# A nanobody against a tyrosine-centred patch of arsenate reductase

A tyrosine on one of the target's helices was the landmark of this site, offering a binder its ring to lean on and its polar atoms for hydrogen bonds. The target was an arsenate reductase from Salinivirgaceae, possibly a single domain of it, and the binder was a nanobody.

Target: MATTVLILSDKNETRSLILEGWLKYYAKSDAEITSAGLESGKLNLIAAKAMMEAVIDITKYKSKALDSLENDNFDHIITLTEEAHKLTLNKFPKAQIHHKPTLHPLNENDEDMEKLKKHRKTVNELEEYAMEFTHKHIRKLI

Starting nanobody: QVQLVESGGGLVQAGGSLRLSCAASGSVFSGNPMGWYRQAPGKQRELVAAIVGRDTLFYADSVKGRFTLSRDNAKNTVYLQMNSLKPEDTAVYYCNVRIFRRYWGQGTQVTVSS

The predicted pose of the binder on its target:
Amino acid sequence: MATTVLILSDKNETRSLILEGWLKYYAKSDAEITSAGLESGKLNLIAAKAMMEAVIDITKYKSKALDSLENDNFDHIITLTEEAHKLTLNKFPKAQIHHKPTLHPLNENDEDMEKLKKHRKTVNELEEYAMEFTHKHIRKLI
Amino acid sequence: QVQLVESGGGLVQAGGSLRLSCAASGSVFSGNPMGWYRQAPGKQRELVAAIVGRDTLFYADSVKGRFTLSRDNAKNTVYLQMNSLKPEDTAVYYCNVRIFRRYWGQGTQVTVSS
């Protein structure tokens, strides 16, 4: 029986989609990984570019709102923002809640190279988190 | 534990071709993301070509149409066929695979003279 994991952020455009990509890679078939936001949005293409530099393709991922999900029974919930974390505290009593505050890497005022640099940093940070999470809660990594 | 050995680099005139090989110590390329990267002196390492999924290929814009990635699972080897080479392609080329972490080869030098 596969472990169920929800990744929750504000809009499901950047950080949560990056982490979904990493968790799907490391967890393989041992977990069902879903990401969502408090609101839906659109995939951030800079995030997709940064993930492709790490050879993980998230270009087909879809942004979703939490309220649109058919399943609301999760073993684990990972919250990436304070607002998402507050929402989960009394709403998912059976889930183990994990709070990983993650800075939003997109600043529209940054030059293109700086935007990509910040996204690469987030990609690496969330890879490390995904490896640790997978090893501890889903399947041992060797 | 995982060993990758690149070969096939060398000196070539502009317009020429080289075929790089990346041989692995085991069957690591099936199912795992793999990429060819290059690093020119004073520049950051950049992704050149990759196998992202089972059959999905990615190429950097600077090499599309000139470079072709292929895999021979029986030999545990991945190839990068590089045609119409330009001086700008001069770099050390590295093979990489991701399993639980990144594994890199030692690199193979490609030098393209004008």

The structures and binding effects all came from a prediction model, so they are presumably sensible guesses, but none was measured. Residues are numbered sequentially along each chain, without an antibody numbering scheme.

That tyrosine was Y25. At the start, the nanobody's N32 hydrogen-bonded to it, while P33 rested on it and on the target's V55. From CDR3, R98 lay against the target's W22 and Y25 and formed a salt bridge with E127, and F100 reached the target's L141 and I142. CDR2 and the framework covered the target's stretch from M52 to D57. Each round made substitutions in the working design, meaning the best nanobody so far, and was compared with it.

## CDR3 and its surroundings

Round 1 combined V28I, R101G and R102Q, and the nanobody was predicted to bind much more tightly. Position 28 in CDR1 had no stable contact before or after. In CDR3, R101 had made no lasting contact, whereas G101 formed a backbone hydrogen bond with the target's Y26. R102 had grazed the target's E53 and A54, and Q102 stayed clear. Glycine may have let the loop settle against the helix, although the backbone bond from I99 to the target's Y25 disappeared and no substitution was tested separately. All three entered the working design.

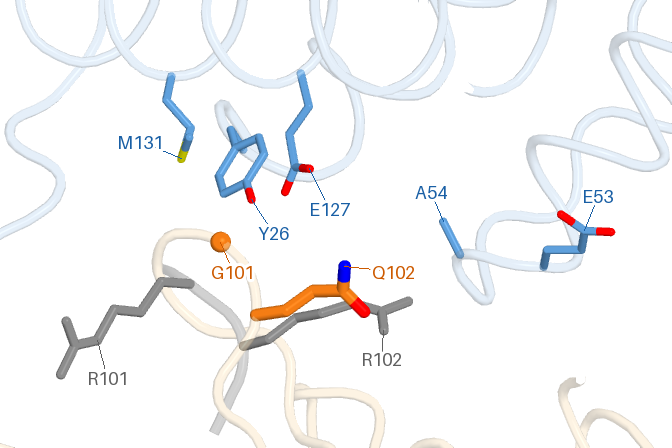
R101G and R102Q near the target's Y26, E53, A54, E127 and M131, with old side chains gray, new ones orange and target residues blue. Each close-up shows one of several predicted models, with close polar atoms joined by dashes; the description keeps to bonds found in a majority of the models.

Round 2 tried F100G, and predicted binding was greatly reduced. The phenylalanine had rested on L141 and I142 at the target's C-terminus. With glycine, the nanobody could not be placed with confidence, suggesting that this design leaned heavily on that hydrophobic contact.

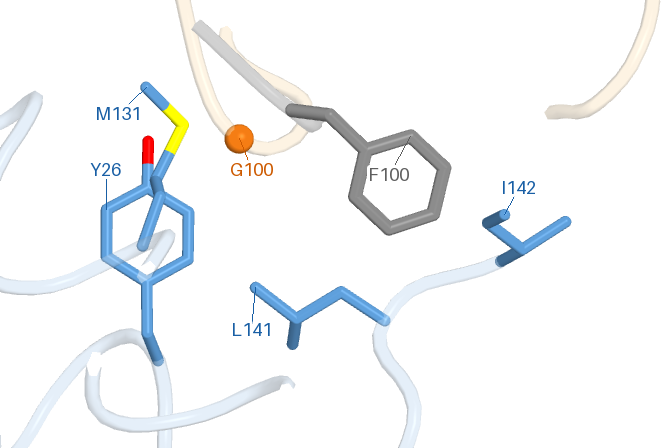
F100G laid onto the earlier pose, beside the target's Y26, M131, L141 and I142.

Round 3 paired R98W with F100M and gave far weaker predicted binding. R98 had joined the target's W22, Y25, A54 and E127 through packing, hydrogen bonds and a salt bridge, while F100 had covered L141 and I142. No reliable pose emerged for the variant. Tryptophan cannot supply arginine's charge, and methionine lacks a flat ring, so either could have contributed.

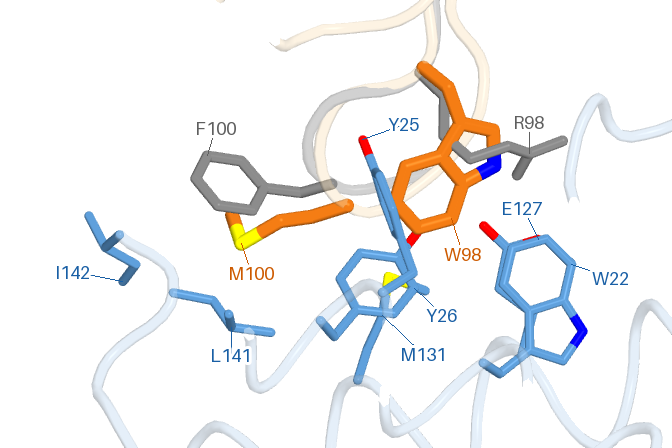
R98W and F100M laid onto the earlier pose, among the target's W22, Y25, Y26, E127, M131, L141 and I142.

## CDR1, CDR2 and the tip of CDR3

With P33W and I99K in round 4, the nanobody was predicted to bind more weakly. P33 had sat on the target's Y25 and V55, and I99 had brushed Y25 and Y26. The binder now adopted a different pose, with W33 only skimming the target's E127 and M131, and K99 skimming N124. Tryptophan may have been too large for the proline's space, though the lysine could also have played a part.

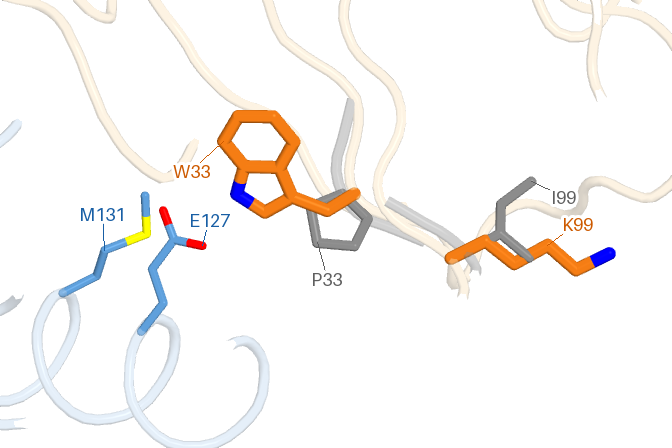
P33W and I99K, with the old binder laid onto the new pose, near the target's E127 and M131.

Round 5 introduced L57Y, F58I and F100Y, which reduced predicted binding. In CDR2, L57 had touched the target's V55, but Y57 found no steady partner. I58 kept the phenylalanine's contact with the target's M52 and added V55. Y100 held the target's L141 but let go of I142, perhaps because a hydroxyl suited that greasy surface poorly. The cost could not be assigned to one position.

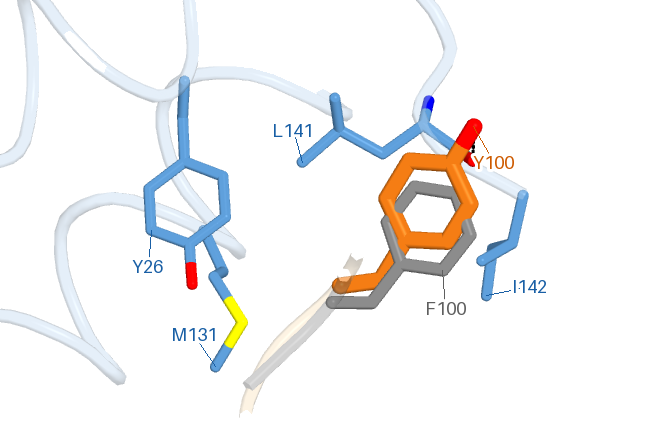
F100Y beside the target's Y26, M131, L141 and I142.

In round 6, P33A alone improved predicted binding. Alanine gave up proline's contact with the target's V55, but stayed on Y25 and formed a backbone hydrogen bond to it. Proline has no backbone NH to donate, so freeing that group was a plausible reason for the gain. Nearby, the binder's N32 lost its bond to Y25, while G31 gained a backbone bond to the target's K28. The binder's V52 and F58 also closed onto V55. A33 was carried forward.

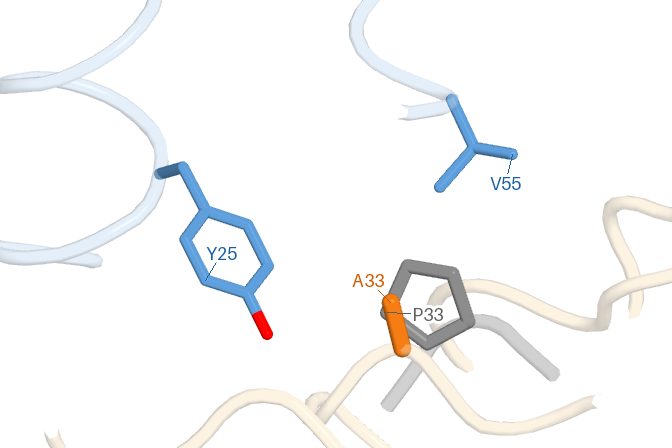
P33A next to the target's Y25 and V55.

Round 7 applied F100G to this new working design, and the variant was predicted to bind more weakly. F100 had by now spread across the target's M131, E132, H135, L141 and I142, a surface that glycine hardly reached. The backbone bond from G101 to the target's Y26 went too. The penalty was milder than in round 2, perhaps because A33 helped hold the pose.

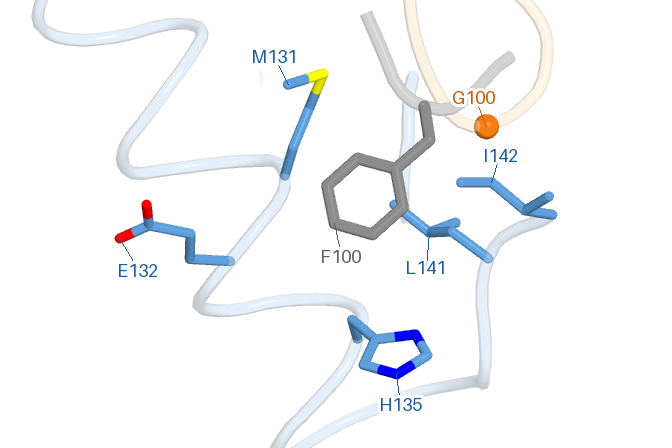
F100G against the target's M131, E132, H135, L141 and I142.

Round 8 brought A33N and R54P, and the nanobody was predicted to bind more tightly. N33 kept alanine's interactions with the target's Y25, while also packing on V55 and hydrogen-bonding to its backbone. A short amide seemed well suited to spanning that gap. The binder's position 54, in CDR2, made no lasting contact as either residue, though proline could have helped by stiffening the loop. Both substitutions joined the working design.

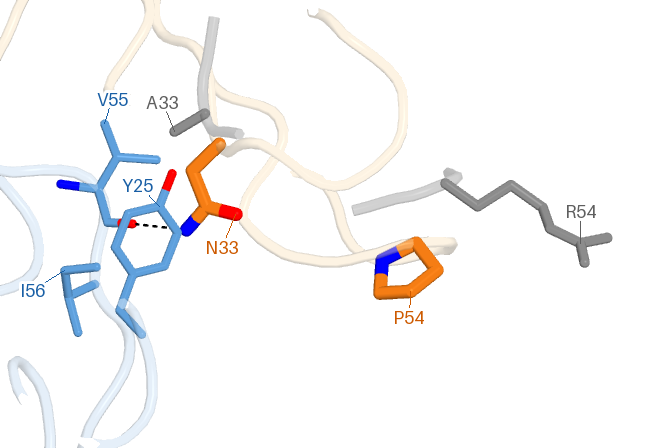
A33N and R54P, shown with the target's Y25, V55 and I56.

## Between the target's aromatic helix and its V55 loop

G35Y, I51D and I99Y came together in round 9, and predicted binding fell sharply. G35 had only grazed the target's V55, whereas Y35 packed on A54 and V55 and bonded to the A54 backbone. D51 lost isoleucine's faint touch on V55, and Y99 turned a light contact with the target's I142 into a firmer one. However, the binder's N33 and A50 both lost hold of V55. The ring at 35 may have displaced them, and aspartate at the normally inward-facing position 51 may have unsettled CDR2.

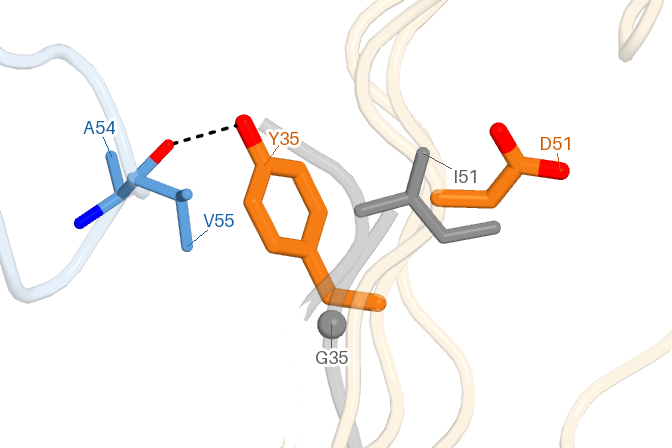
G35Y and I51D near the target's A54 and V55.

Round 10 tested R98H, and predicted binding was reduced. Histidine still lay on the target's W22 and Y25 and kept the hydrogen bonds to Y25 and A54. It lost Y26, however, and the salt bridge with E127 became an ordinary hydrogen bond. Being shorter and mostly uncharged, histidine apparently did only part of arginine's job.

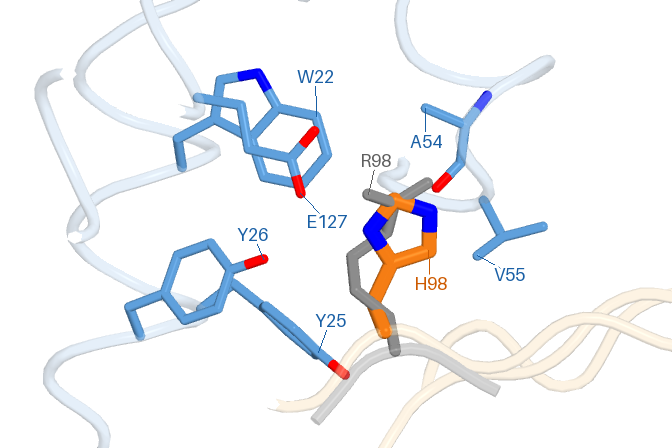
R98H among the target's W22, Y25, Y26, A54, V55 and E127.

Round 11 made N32L and N33T, leaving a nanobody predicted to bind much more weakly. Position 32 touched the target only lightly before and after. T33 preserved the backbone bond and packing with the target's Y25, but lost both the packing and the hydrogen bond at V55. The binder's R98 also lost its bond to the target's A54. Threonine probably lacked the reach of asparagine, although the leucine's share was unknown.

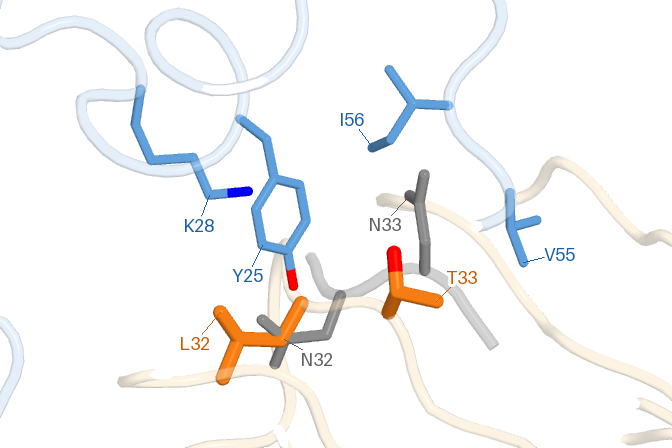
N32L and N33T beside the target's Y25, K28, V55 and I56.

## The hydrophobic flanks and the centre

For F58Y with F100G in round 12, predicted binding was essentially unchanged. Y58 sat on the target's M52 as phenylalanine had. G100 merely brushed the target's M131 and L141, where F100 had packed. The contacts did not explain why this cost so little. The tyrosine may have compensated, or the design with N33 may have depended less on F100. The working design stayed as it was.

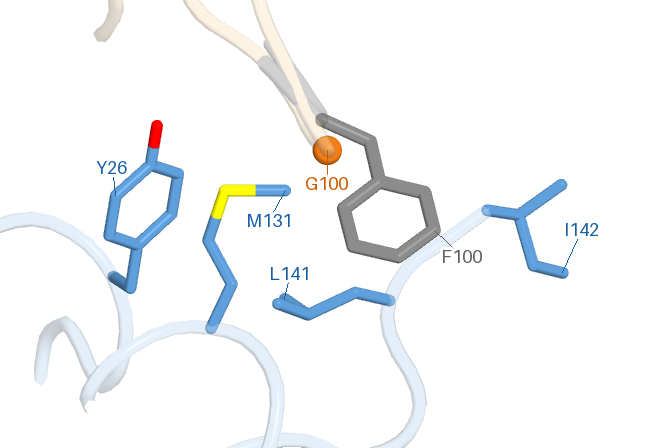
F100G near the target's Y26, M131, L141 and I142.

Round 13 combined I51T, R98K and G101K, and predicted binding was much reduced. T51, like isoleucine, scarcely met the target's V55, and K101 only grazed M131, where glycine had also skimmed Y26 and E127. K98 remained on the target's W22 and Y25 but lost the Y26 contact, the bond to A54 and the salt bridge with E127. A positive charge alone thus seemed unable to reproduce the contacts of arginine's broad guanidinium group, though the other substitutions may have added to the loss.

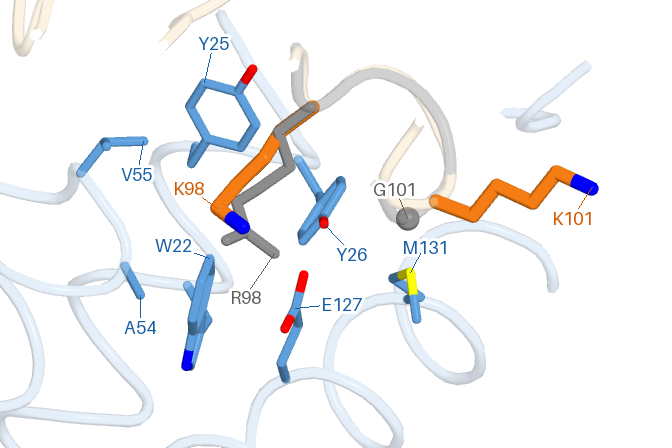
R98K and G101K among the target's W22, Y25, Y26, A54, V55, E127 and M131.

In round 14, the single substitution N33E was predicted to weaken binding greatly. Glutamate still packed on the target's Y25 and V55, but the hydrogen bonds to both vanished. Its longer, charged side chain cannot donate to a backbone carbonyl, and it probably sat uneasily between an aromatic ring and a valine.

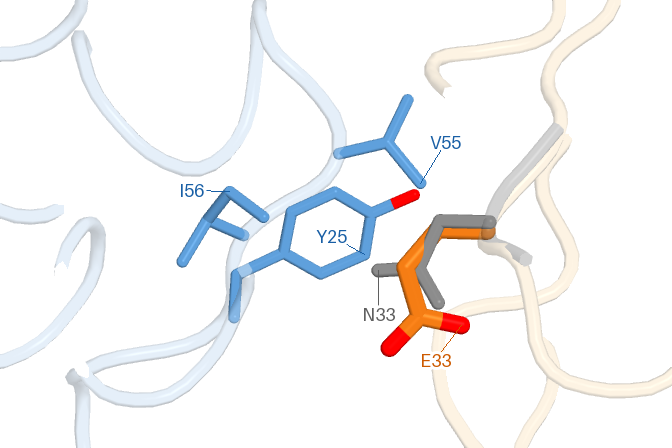
N33E beside the target's Y25, V55 and I56.

## CDR1 and its neighbours

Round 15 introduced G31W, N32W and F58I, and the result was predicted to bind far more weakly. W31 kept glycine's backbone bond to the target's K28 and added packing there. W32 pressed on the target's Y25, Y26 and K28, where asparagine had made little contact. Meanwhile I58 came off the target's M52, as did the binder's V52. N33 lost its packing on the target's V55, and framework Y37 lost its bond to the E53 backbone. The added bulk may have levered the nanobody away from that side of the site.

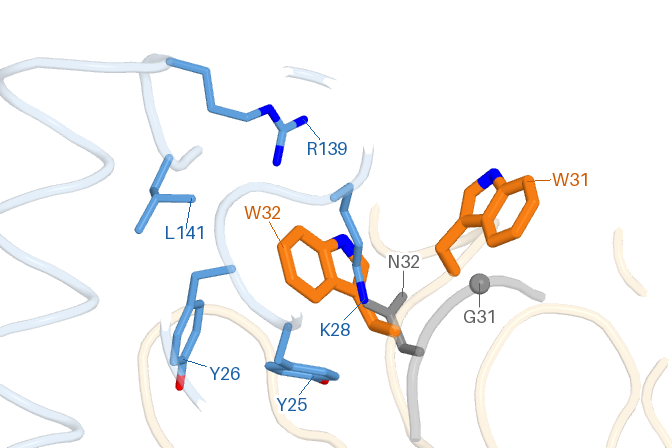
G31W and N32W against the target's Y25, Y26, K28, R139 and L141.

With G35S and I99V in round 16, predicted binding was reduced. S35 still just touched the target's V55, and V99 still just touched Y26 and I142. The losses lay elsewhere, as the binder's N33, V52 and R98 lost contacts with the target's V55, M52 and A54, respectively. Even a small side chain at 35 may have shifted the fit, but the direct contacts offered no clear explanation.

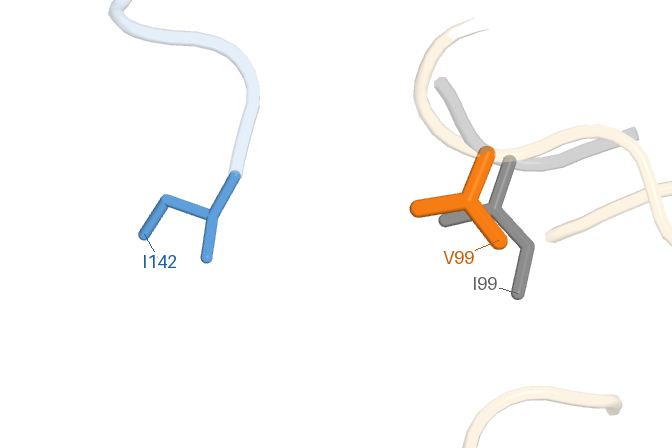
I99V next to the target's I142.

Round 17 tried N32R and G35R, and predicted binding dropped steeply. N32 had lain lightly by the target's Y25 and K28, and G35 by V55. With the arginines, no dependable pose was found. Crowding at 35 and repulsion between R32 and the target's K28 were both plausible causes.

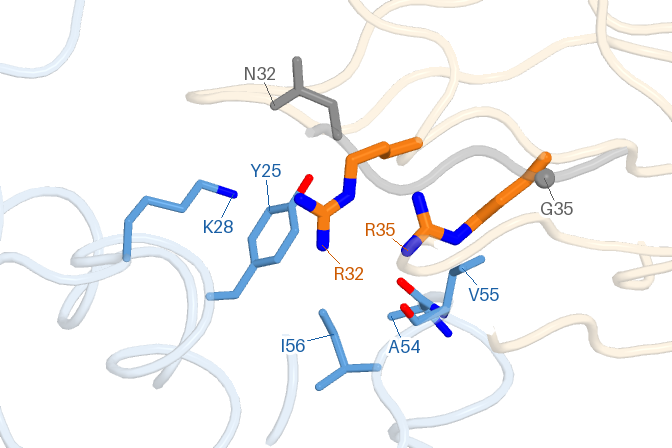
N32R and G35R laid onto the earlier pose, near the target's Y25, K28, A54, V55 and I56.

## What the target asks of a binder

The best design overall came from round 8 and carried V28I, P33N, R54P, R101G and R102Q. Its modelled interface was confident, and it was predicted to bind much more tightly than the starting nanobody.

Final nanobody: QVQLVESGGGLVQAGGSLRLSCAASGSIFSGNNMGWYRQAPGKQRELVAAIVGPDTLFYADSVKGRFTLSRDNAKNTVYLQMNSLKPEDTAVYYCNVRIFGQYWGQGTQVTVSS

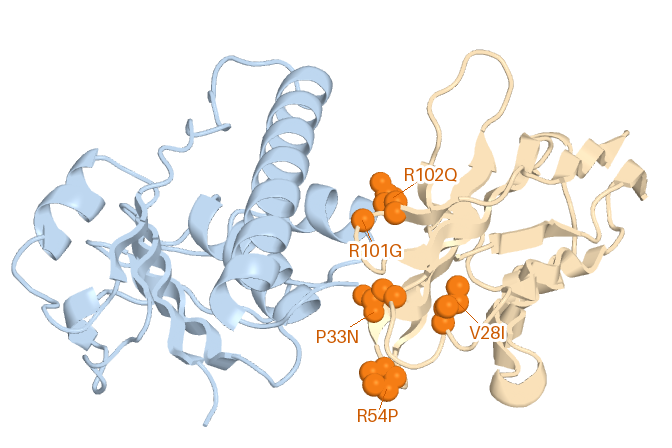
The whole final complex, with the target pale blue, the binder pale orange and side chains that differ from the start as orange spheres.

The predictions favored a binder that held the target's Y25 and its V55 loop together. At binder position 33, that meant a compact, neutral residue with a free backbone NH, with asparagine in the best design. At 98 it meant arginine, lying across the target's W22, Y25 and Y26 while reaching A54 and E127. Phenylalanine at 100 suited the surface around the target's M131 and L141, although its importance varied with the rest of the design.

Around this core, the binder's hydrophobic L47, A50, V52 and F58 covered the target's M52 and V55, while framework Y37 and Q44 hydrogen-bonded to the target's E53 backbone and R120. The favored design had glycine at 31, 35 and 101, though none of these positions was tested alone.

The predictions argued against proline or a negative charge at 33, against replacing R98, and, less directly, against bulk in CDR1. Extra contacts from large side chains brought no predicted gain when they came with a loss of the hold on the target's V55.